# Fitting a minibinder to a bacterial tRNA methyltransferase

Let's begin with the surface our binder covers on the tRNA (guanine-N(7)-)-methyltransferase of Bacillus cereus. Much of it is loop, including a stretch where prolines and aromatic rings lead into a run of positive charges. The rest includes the basic amino terminus and a helix presenting tyrosine, lysine and phenylalanine.

Here is the target: MRLRHKPYAMDRINEYSHFVIGNPEERAGNWKEVFGNEQPIHIEVGTGRGRFMYDMAKANPHINYIGIEKFTSVVVDALDKLIEEELPNLKLINKDAEDLTVFFAKGEIDRVYLNFSDPWPKKRHTKRRLTYKTFLRNYEEVLVEGGEIHFKTDNQGLFEYSLMSMAEYGMLLTYLSLDLHNSDFEGNIMTEYEEKFSSKGHRIYRVEAKYRTEPMQ

And here is our starting minibinder, 66 residues long: RAEDFLRDLLRRLGLDPEDFGLPDDDPEEVPGEVMYHALRDMIWSGYGDDDLLDEFDREFQRYRNQ

Modelled complex:
């Protein structure tokens, strides 16, 4: 078992179904009804304990956020932040994000965040990387035309791979930093991992990439 | 060698190496430093436990300095 067992987690998630949406596949095309507004929707794939999504939602009340985390024992910590201080513009999904088209209609999402995703450094595990071409295809399907992915990590190998994967997919890079915390980038909201390891001198790599509105010829 | 140490370390911490892409008898090897850095990210994503991650880091540093 990869994860610490939390026997209370499922019951708590079920109790707070207005924060952790239990049937997200039934909501495709209708997330504006779940939020009760027409604001843009941003998602984080692998939201973990939810610090990033929570801080983003608090800082940007006119944007709706959905955090997706497959591990029940991890997502319950994100839920506890919402129980302590509620945010109407943040929802959680406790599901595997392998195929986002199950949860979202074509063009329903305005931005995708990937933060410190599992690197899977062995070649035979390439398809597990969240920047592998099948994932990039699924992101493109659920994103608005010309939609963006924002990606950051401290893992150089994953970052190098991801730049090449995005380029091979035909995406346009619109921002790039090889040392985010020593750059002039403003408004960075840190994950818990980022805060811990940047304070220890780890370099954070960041890229913004958008899908093309015309195919490359 | 380094992957054998890391596999054993994961087990000592109560973690299943197979969940981290490090099964027994794996024919593909990567440099130990590469695997170590990847494991930090994956332990955090699954646990988010500062004490567990700090122990993992401390044990690998001890191994590296031998």
């Amino acid at each position: 078992m990869r994860l610490r067992h939390k026997p209370y987690a499922m019951d708590r998630i079920n109790e707070y179904s207005h924060f952790v949406i239990g049937n997200p596949e039934e909501r495709a095309g209708n997330w504006k009804e779940v939020f009760g507004n027409e604001q843009p929707i941003h998602i984080e794939v692998g939201t973990g304990r939810g610090r990033f999504m929570y801080d983003m939602a608090k800082a940007n009340p006119h944007i709706n956020y959905i955090g997706i985390e497959k591990f029940t024992s991890v997502v319950v910590d994100a839920l506890d932040k919402l129980i302590e201080e509620e945010l109407p513009n943040l929802k959680l999904i406790n599901k595997d994000a392998e195929d986002l088209t199950v949860f979202f209609a074509k063009g329903e999402i305005d931005r995708v965040y990937l933060n410190f995703s599992d690197p899977w450094p062995k070649k035979r595990h390439t398809k597990r990387r969240l920047t592998y071409k099948t994932f990039l295809r699924n992101y493109e399907e659920v994103l608005v035309e010309g939609g963006e992915i924002h990606f950051k990590t401290d893992n150089q190998g994953l970052f190098e791979y991801s730049l090449m994967s995005m380029a091979e997919y035909g995406m346009l890079l619109t921002y790039l930093s090889l040392d985010l915390h020593n750059s002039d980038f403003e408004g960075n909201i840190m994950t818990e991992y980022e805060e811990k390891f940047s304070s220890k001198g780890h370099r954070i790599y960041r890229v913004e990439a958008k899908y093309r509105t015309e195919p490359m010829q | 060698r380094a992957e054998d140490f890391l596999r054993d370390l994961l087990r000592r911490l109560g973690l299943d190496p197979e969940d981290f892409g490090l099964p027994d008898d794996d024919p593909e090897e990567v440099p130990g430093e590469v695997m170590y850095h990847a494991l930090r990210d994956m332990i955090w994503s699954g646990y988010g436990d500062d004490d567990l991650l700090d122990e993992f880091d401390r044990e690998f540093q001890r191994y590296r300095n031998q």

The binder's second helix lies across the target's Pro119 and Pro121. An acidic binder loop meets the target's Lys122 and Arg124, and the third helix reaches the target's Lys196 and Phe197. Each trial mutates the best design so far and is compared with it. All the structures and binding effects come from computation, not measurement.

## Trial 1: S45N and D57M

The predicted effect of S45N and D57M on binding is favorable. The binder's Ser45 hydrogen-bonds to the target's Arg2 and Asp118; asparagine keeps Asp118 and trades Arg2 for the backbone of Phe116. Meanwhile, the binder's Met57 rests against the target's Phe197, which aspartate only grazes. A nonpolar side chain suits that ring, but we can't divide the credit. Both mutations go forward.

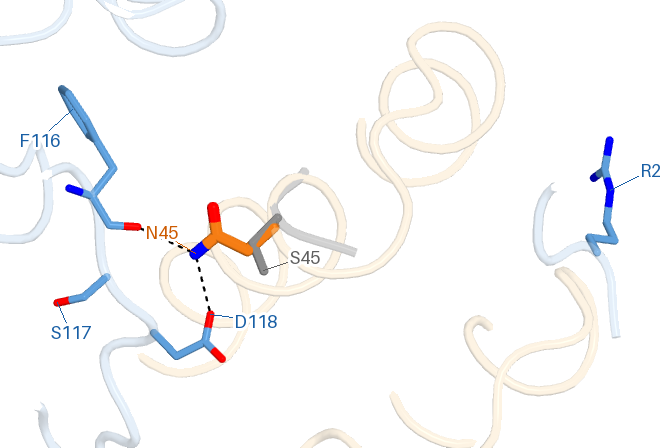
S45N, with the old side chain in gray, the new in orange, and the target's Arg2, Phe116, Ser117 and Asp118 in blue. Only one of the repeated predictions is pictured each time, with dashes for its possible hydrogen bonds; the text goes by what most predictions agree on, which may be fewer bonds.

## Trial 2: A38W

If A38W goes ahead, the best design so far is predicted to remain the better binder by a wide margin. The binder's Ala38 nestles against the target's Pro119 and Pro121. With tryptophan, the binder can't be placed reliably, so we can only infer that the large ring has no room. We keep alanine.

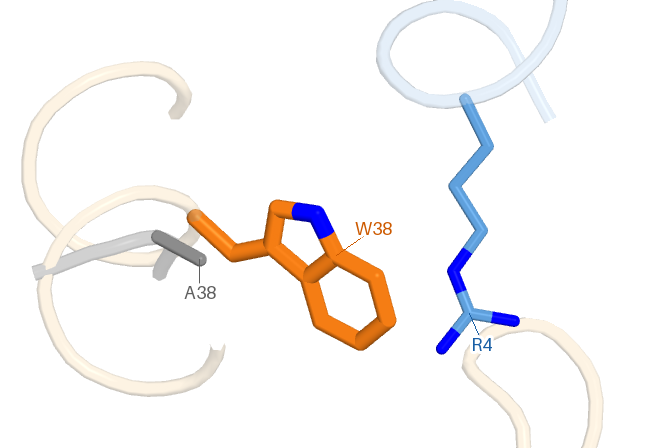
A38W, with the old binder laid onto the new pose and the target's Arg4 drawn.

## Trial 3: Y47I

Carrying Y47I, the binder is expected to bind much like the best design so far. Its Tyr47 only brushes the target's Val74, while isoleucine lies against the target's Leu3 and Arg4. Elsewhere, the binder's Glu3 loses its salt bridge to the target's Lys122, so gains and losses may cancel. Tyrosine stays.

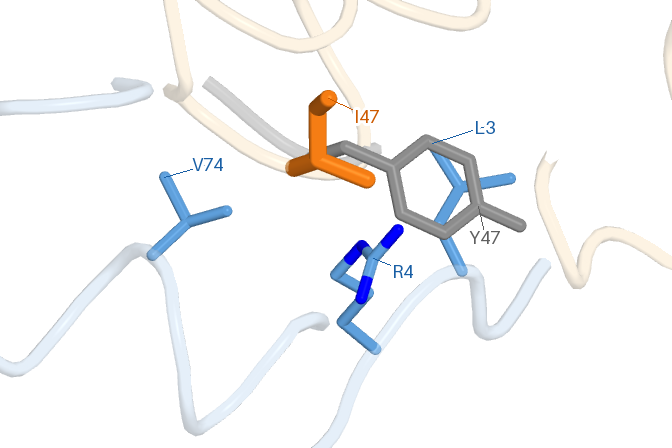
Y47I beside the target's Leu3, Arg4 and Val74.

## Trial 4: G46R

With G46R, the modelled association with the target improves. The binder's Gly46 hardly reaches the target's Phe71 and Val74. Arginine lies against Phe71 and forms a salt bridge with the target's Asp118, so it plausibly fills space that glycine leaves empty. We carry G46R forward.

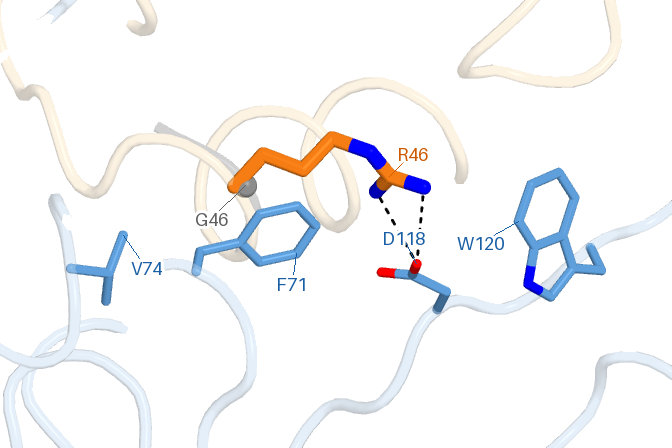
G46R among the target's Phe71, Val74, Asp118 and Trp120.

## Trial 5: G48E

G48E on the binder: predicted binding is flat against the best design so far. The binder's Gly48 uses its backbone to hydrogen-bond to the target's Arg49. Glutamate leans on Arg49 and pairs with the target's Lys6, but also sits against the target's Asp77. Repulsion may offset attraction, and we keep glycine.

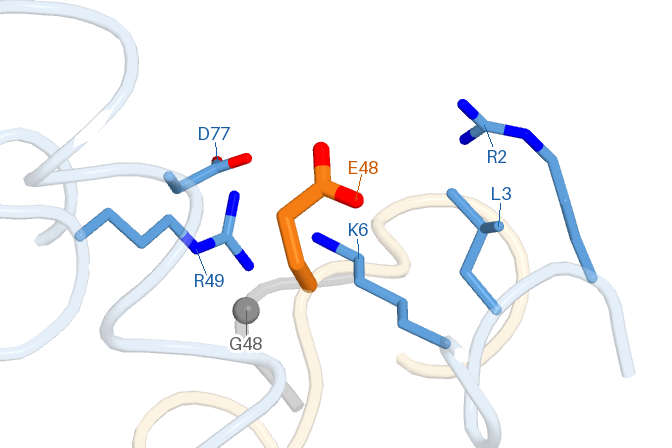
G48E with the target's Lys6, Arg49 and Asp77.

## Trial 6: W44L

Now consider the W44L variant, whose computed binding is on par with the best design so far. The binder's Trp44 spans the target's Arg49, Glu192 and Tyr193; leucine retains only Tyr193. That may be the contact that matters, or new contacts elsewhere may compensate. Tryptophan stays.

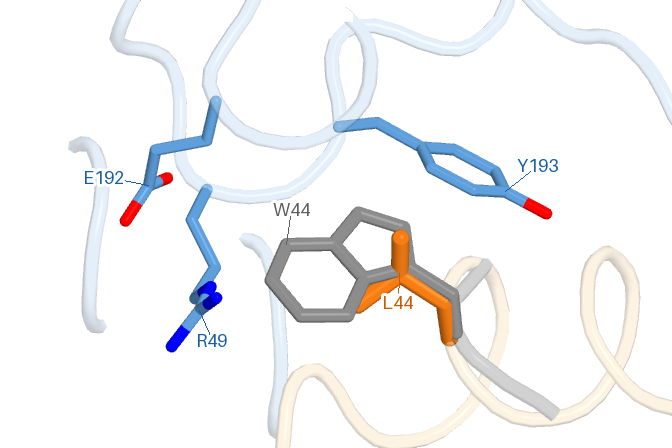
W44L alongside the target's Arg49, Glu192 and Tyr193.

## Trial 7: M35D

The predicted effect of M35D on binding is severely detrimental. Both side chains contact the target's Pro121, but with aspartate the binder shifts, and its Glu3 and Asp26 lose their salt bridges to the target's Lys122. A likely reason is that a carboxylate gives up water to sit against a proline ring and gets little back. We keep methionine.

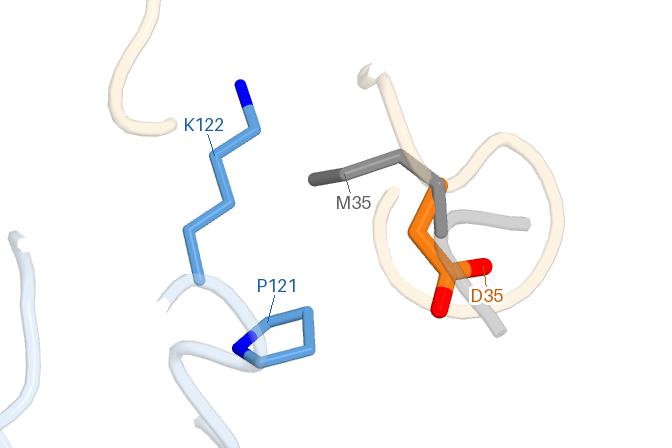
M35D next to the target's Pro121 and Lys122.

## Trial 8: P27D and R46Q

If P27D and R46Q go ahead, the best design so far is expected to be matched as a binder. Binder position 27 makes no lasting target contact either way. The binder's Gln46 gives up arginine's salt bridge, but still meets the target's Phe71 and hydrogen-bonds through its backbone to the target's Arg2. This suggests the charge is dispensable here. Neither mutation is kept.

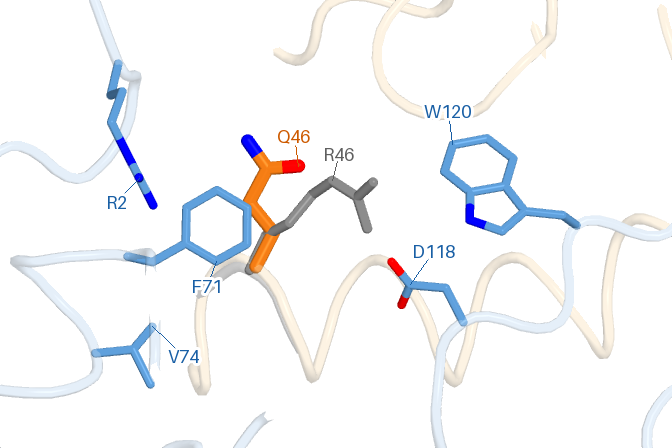
R46Q with the target's Arg2, Phe71 and Asp118.

## Trial 9: L15W

Carrying L15W, the binder is predicted to bind about as well as before. Its Leu15 skims the target's Leu3, and tryptophan makes fuller contact. The binder also gains backbone hydrogen bonds to the target's Met1 while losing the bond to Arg49. The extra bulk brings no evident benefit, so leucine stays.

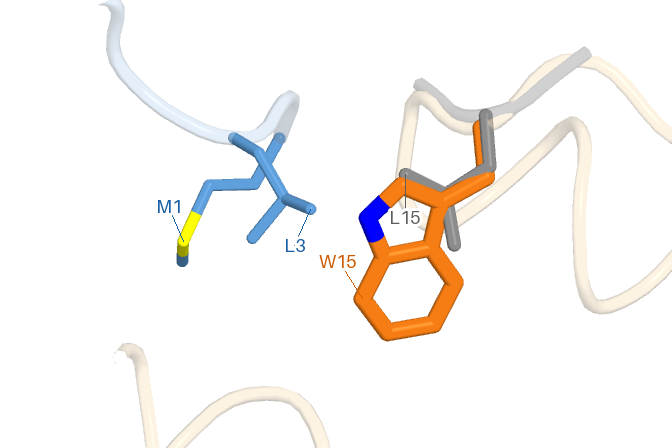
L15W near the target's Met1 and Leu3.

## Trial 10: E28D and R46W

With E28D and R46W, the modelled association seems to hold. The binder's shorter Asp28 keeps its salt bridge to the target's Arg124, but loses glutamate's hydrogen bonds to the target backbone at Lys123 and Arg124. The binder's Trp46 covers the target's Phe71, Asp118 and Trp120, with a hydrogen bond replacing the salt bridge to Asp118. Notice that Phe71 is again the common thread. We keep neither mutation.

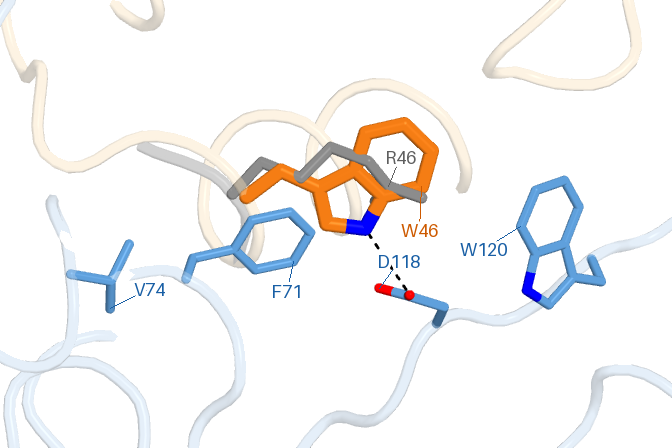
R46W among the target's Phe71, Val74, Asp118 and Trp120.

## Trial 11: V34M

V34M on the binder: computed binding is level with the best design so far. Valine and methionine both sit against the target's Pro121, so the longer chain apparently adds little. Valine stays.

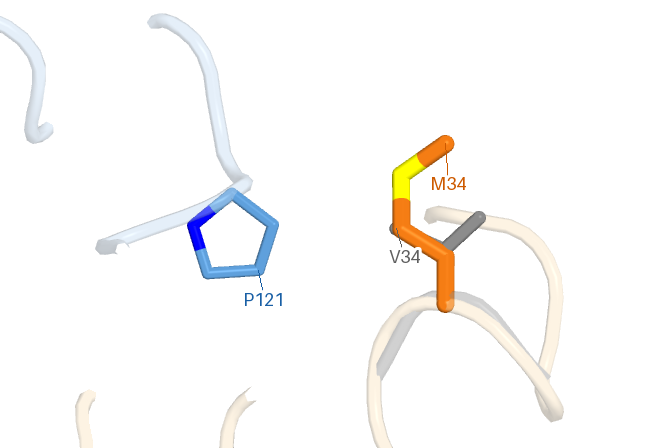
V34M beside the target's Pro121.

## Trial 12: D41T

Now consider the D41T variant, whose predicted binding is stronger than that of the best design so far. The binder's Asp41 contacts the target's Pro119 and hydrogen-bonds to its Tyr193, but lies near another negative charge, the target's Asp154. Threonine keeps the useful contacts, settles against Tyr193 and carries no charge, so relief of repulsion is a reasonable explanation.

Nearby, the binder's His37 gains contacts with the target's Asp154 and Asn155, while the binder's Arg46 loses its salt bridge. We carry D41T forward.

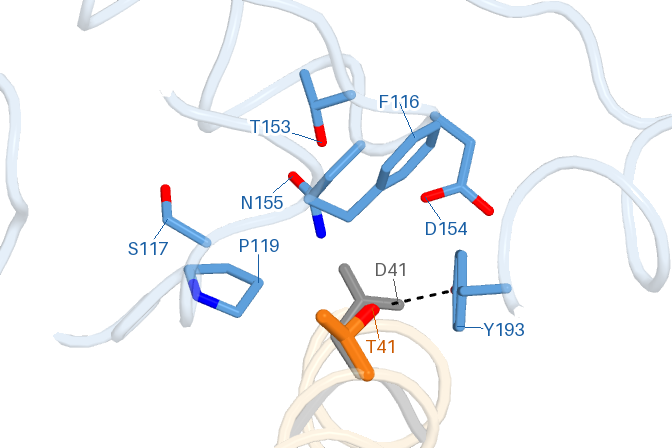
D41T with the target's Pro119, Asp154 and Tyr193.

## Trial 13: V34E and H37R

The predicted effect of V34E and H37R on binding is neutral. The binder's Glu34 still rests on the target's Pro121. Its Arg37 loses histidine's hydrogen bond to the target's Asp154 backbone and scarcely reaches neighboring Asn155. Salt bridges gained by the binder's Arg40 and Arg46 may make up the difference. Neither mutation goes forward.

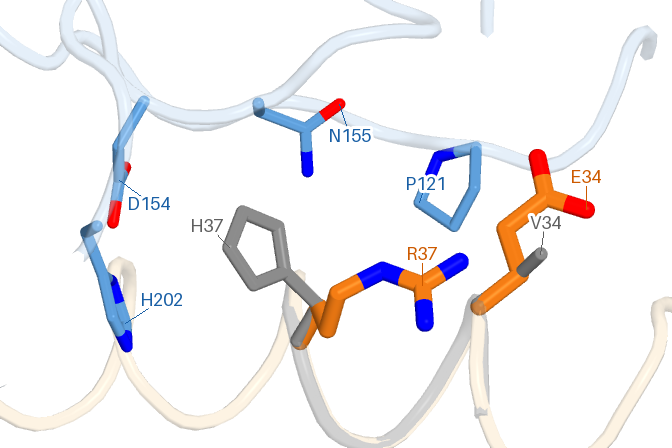
H37R and V34E with the target's Pro121, Asp154, Asn155 and His202.

## Trial 14: H37Y and R40W

If H37Y and R40W go ahead, the best design so far is predicted to remain slightly the better binder. Unlike histidine, the binder's Tyr37 finds no stable partner on the target. Its Trp40 keeps arginine's contact with the target's Phe197 and adds His202. Losing histidine's contacts could be the cost, but either mutation might be responsible. We keep neither.

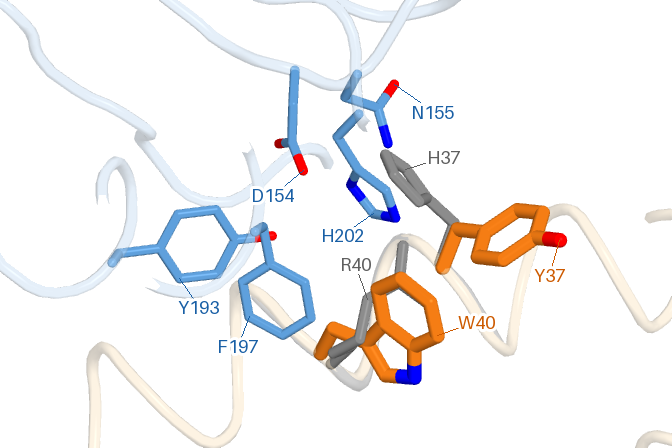
R40W and H37Y with the target's Asp154, Asn155, Phe197 and His202.

## Trial 15: E3Q

Carrying E3Q, the binder is expected to bind no differently from the best design so far. Its Glu3 forms a salt bridge with the target's Lys122, which glutamine only just reaches. The binder's acidic loop also holds that lysine, perhaps making this bridge redundant. Glutamate stays.

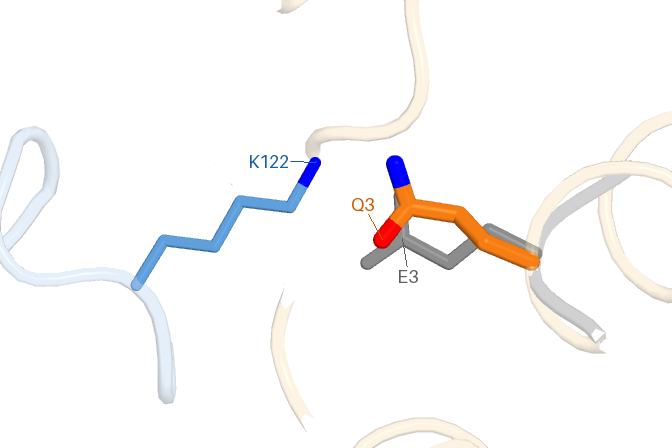
E3Q beside the target's Lys122.

## S45N, D57M, G46R and D41T together

The best design of the series carries these four mutations. It is predicted to bind far better than the start, and its interface is modelled with confidence.

Here is its sequence: RAEDFLRDLLRRLGLDPEDFGLPDDDPEEVPGEVMYHALRTMIWNRYGDDDLLDEFMREFQRYRNQ

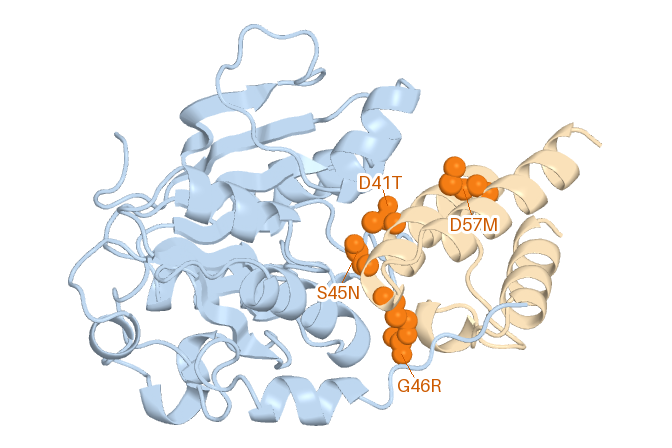
The whole final complex, with the target in pale blue, the binder in pale orange and the side chains that differ from the start as orange spheres.

So what does this target want? The predictions favor a close, largely nonpolar fit over its Pro119 and Pro121, with a small alanine at binder position 38 and methionine at 35. Along the same helix, they favor uncharged threonine at 41 and a side chain at 46 long enough to reach the target's Phe71, apparently with or without a positive charge. As a pair, they favor the binder's Asn45, bonded to the target's Phe116 backbone and Asp118, and its Met57, against the target's Phe197.

Around that core, acidic binder residues meet the target's Lys122, Arg124 and Lys196, and the substitutions tried at binder positions 3, 15, 34, 44, 47 and 48 make little predicted difference. The predictions lean mildly against tyrosine at 37 combined with tryptophan at 40, plainly against aspartate at 41, and most strongly against a bulky ring at 38 or aspartate at 35, where the binder meets the target's prolines.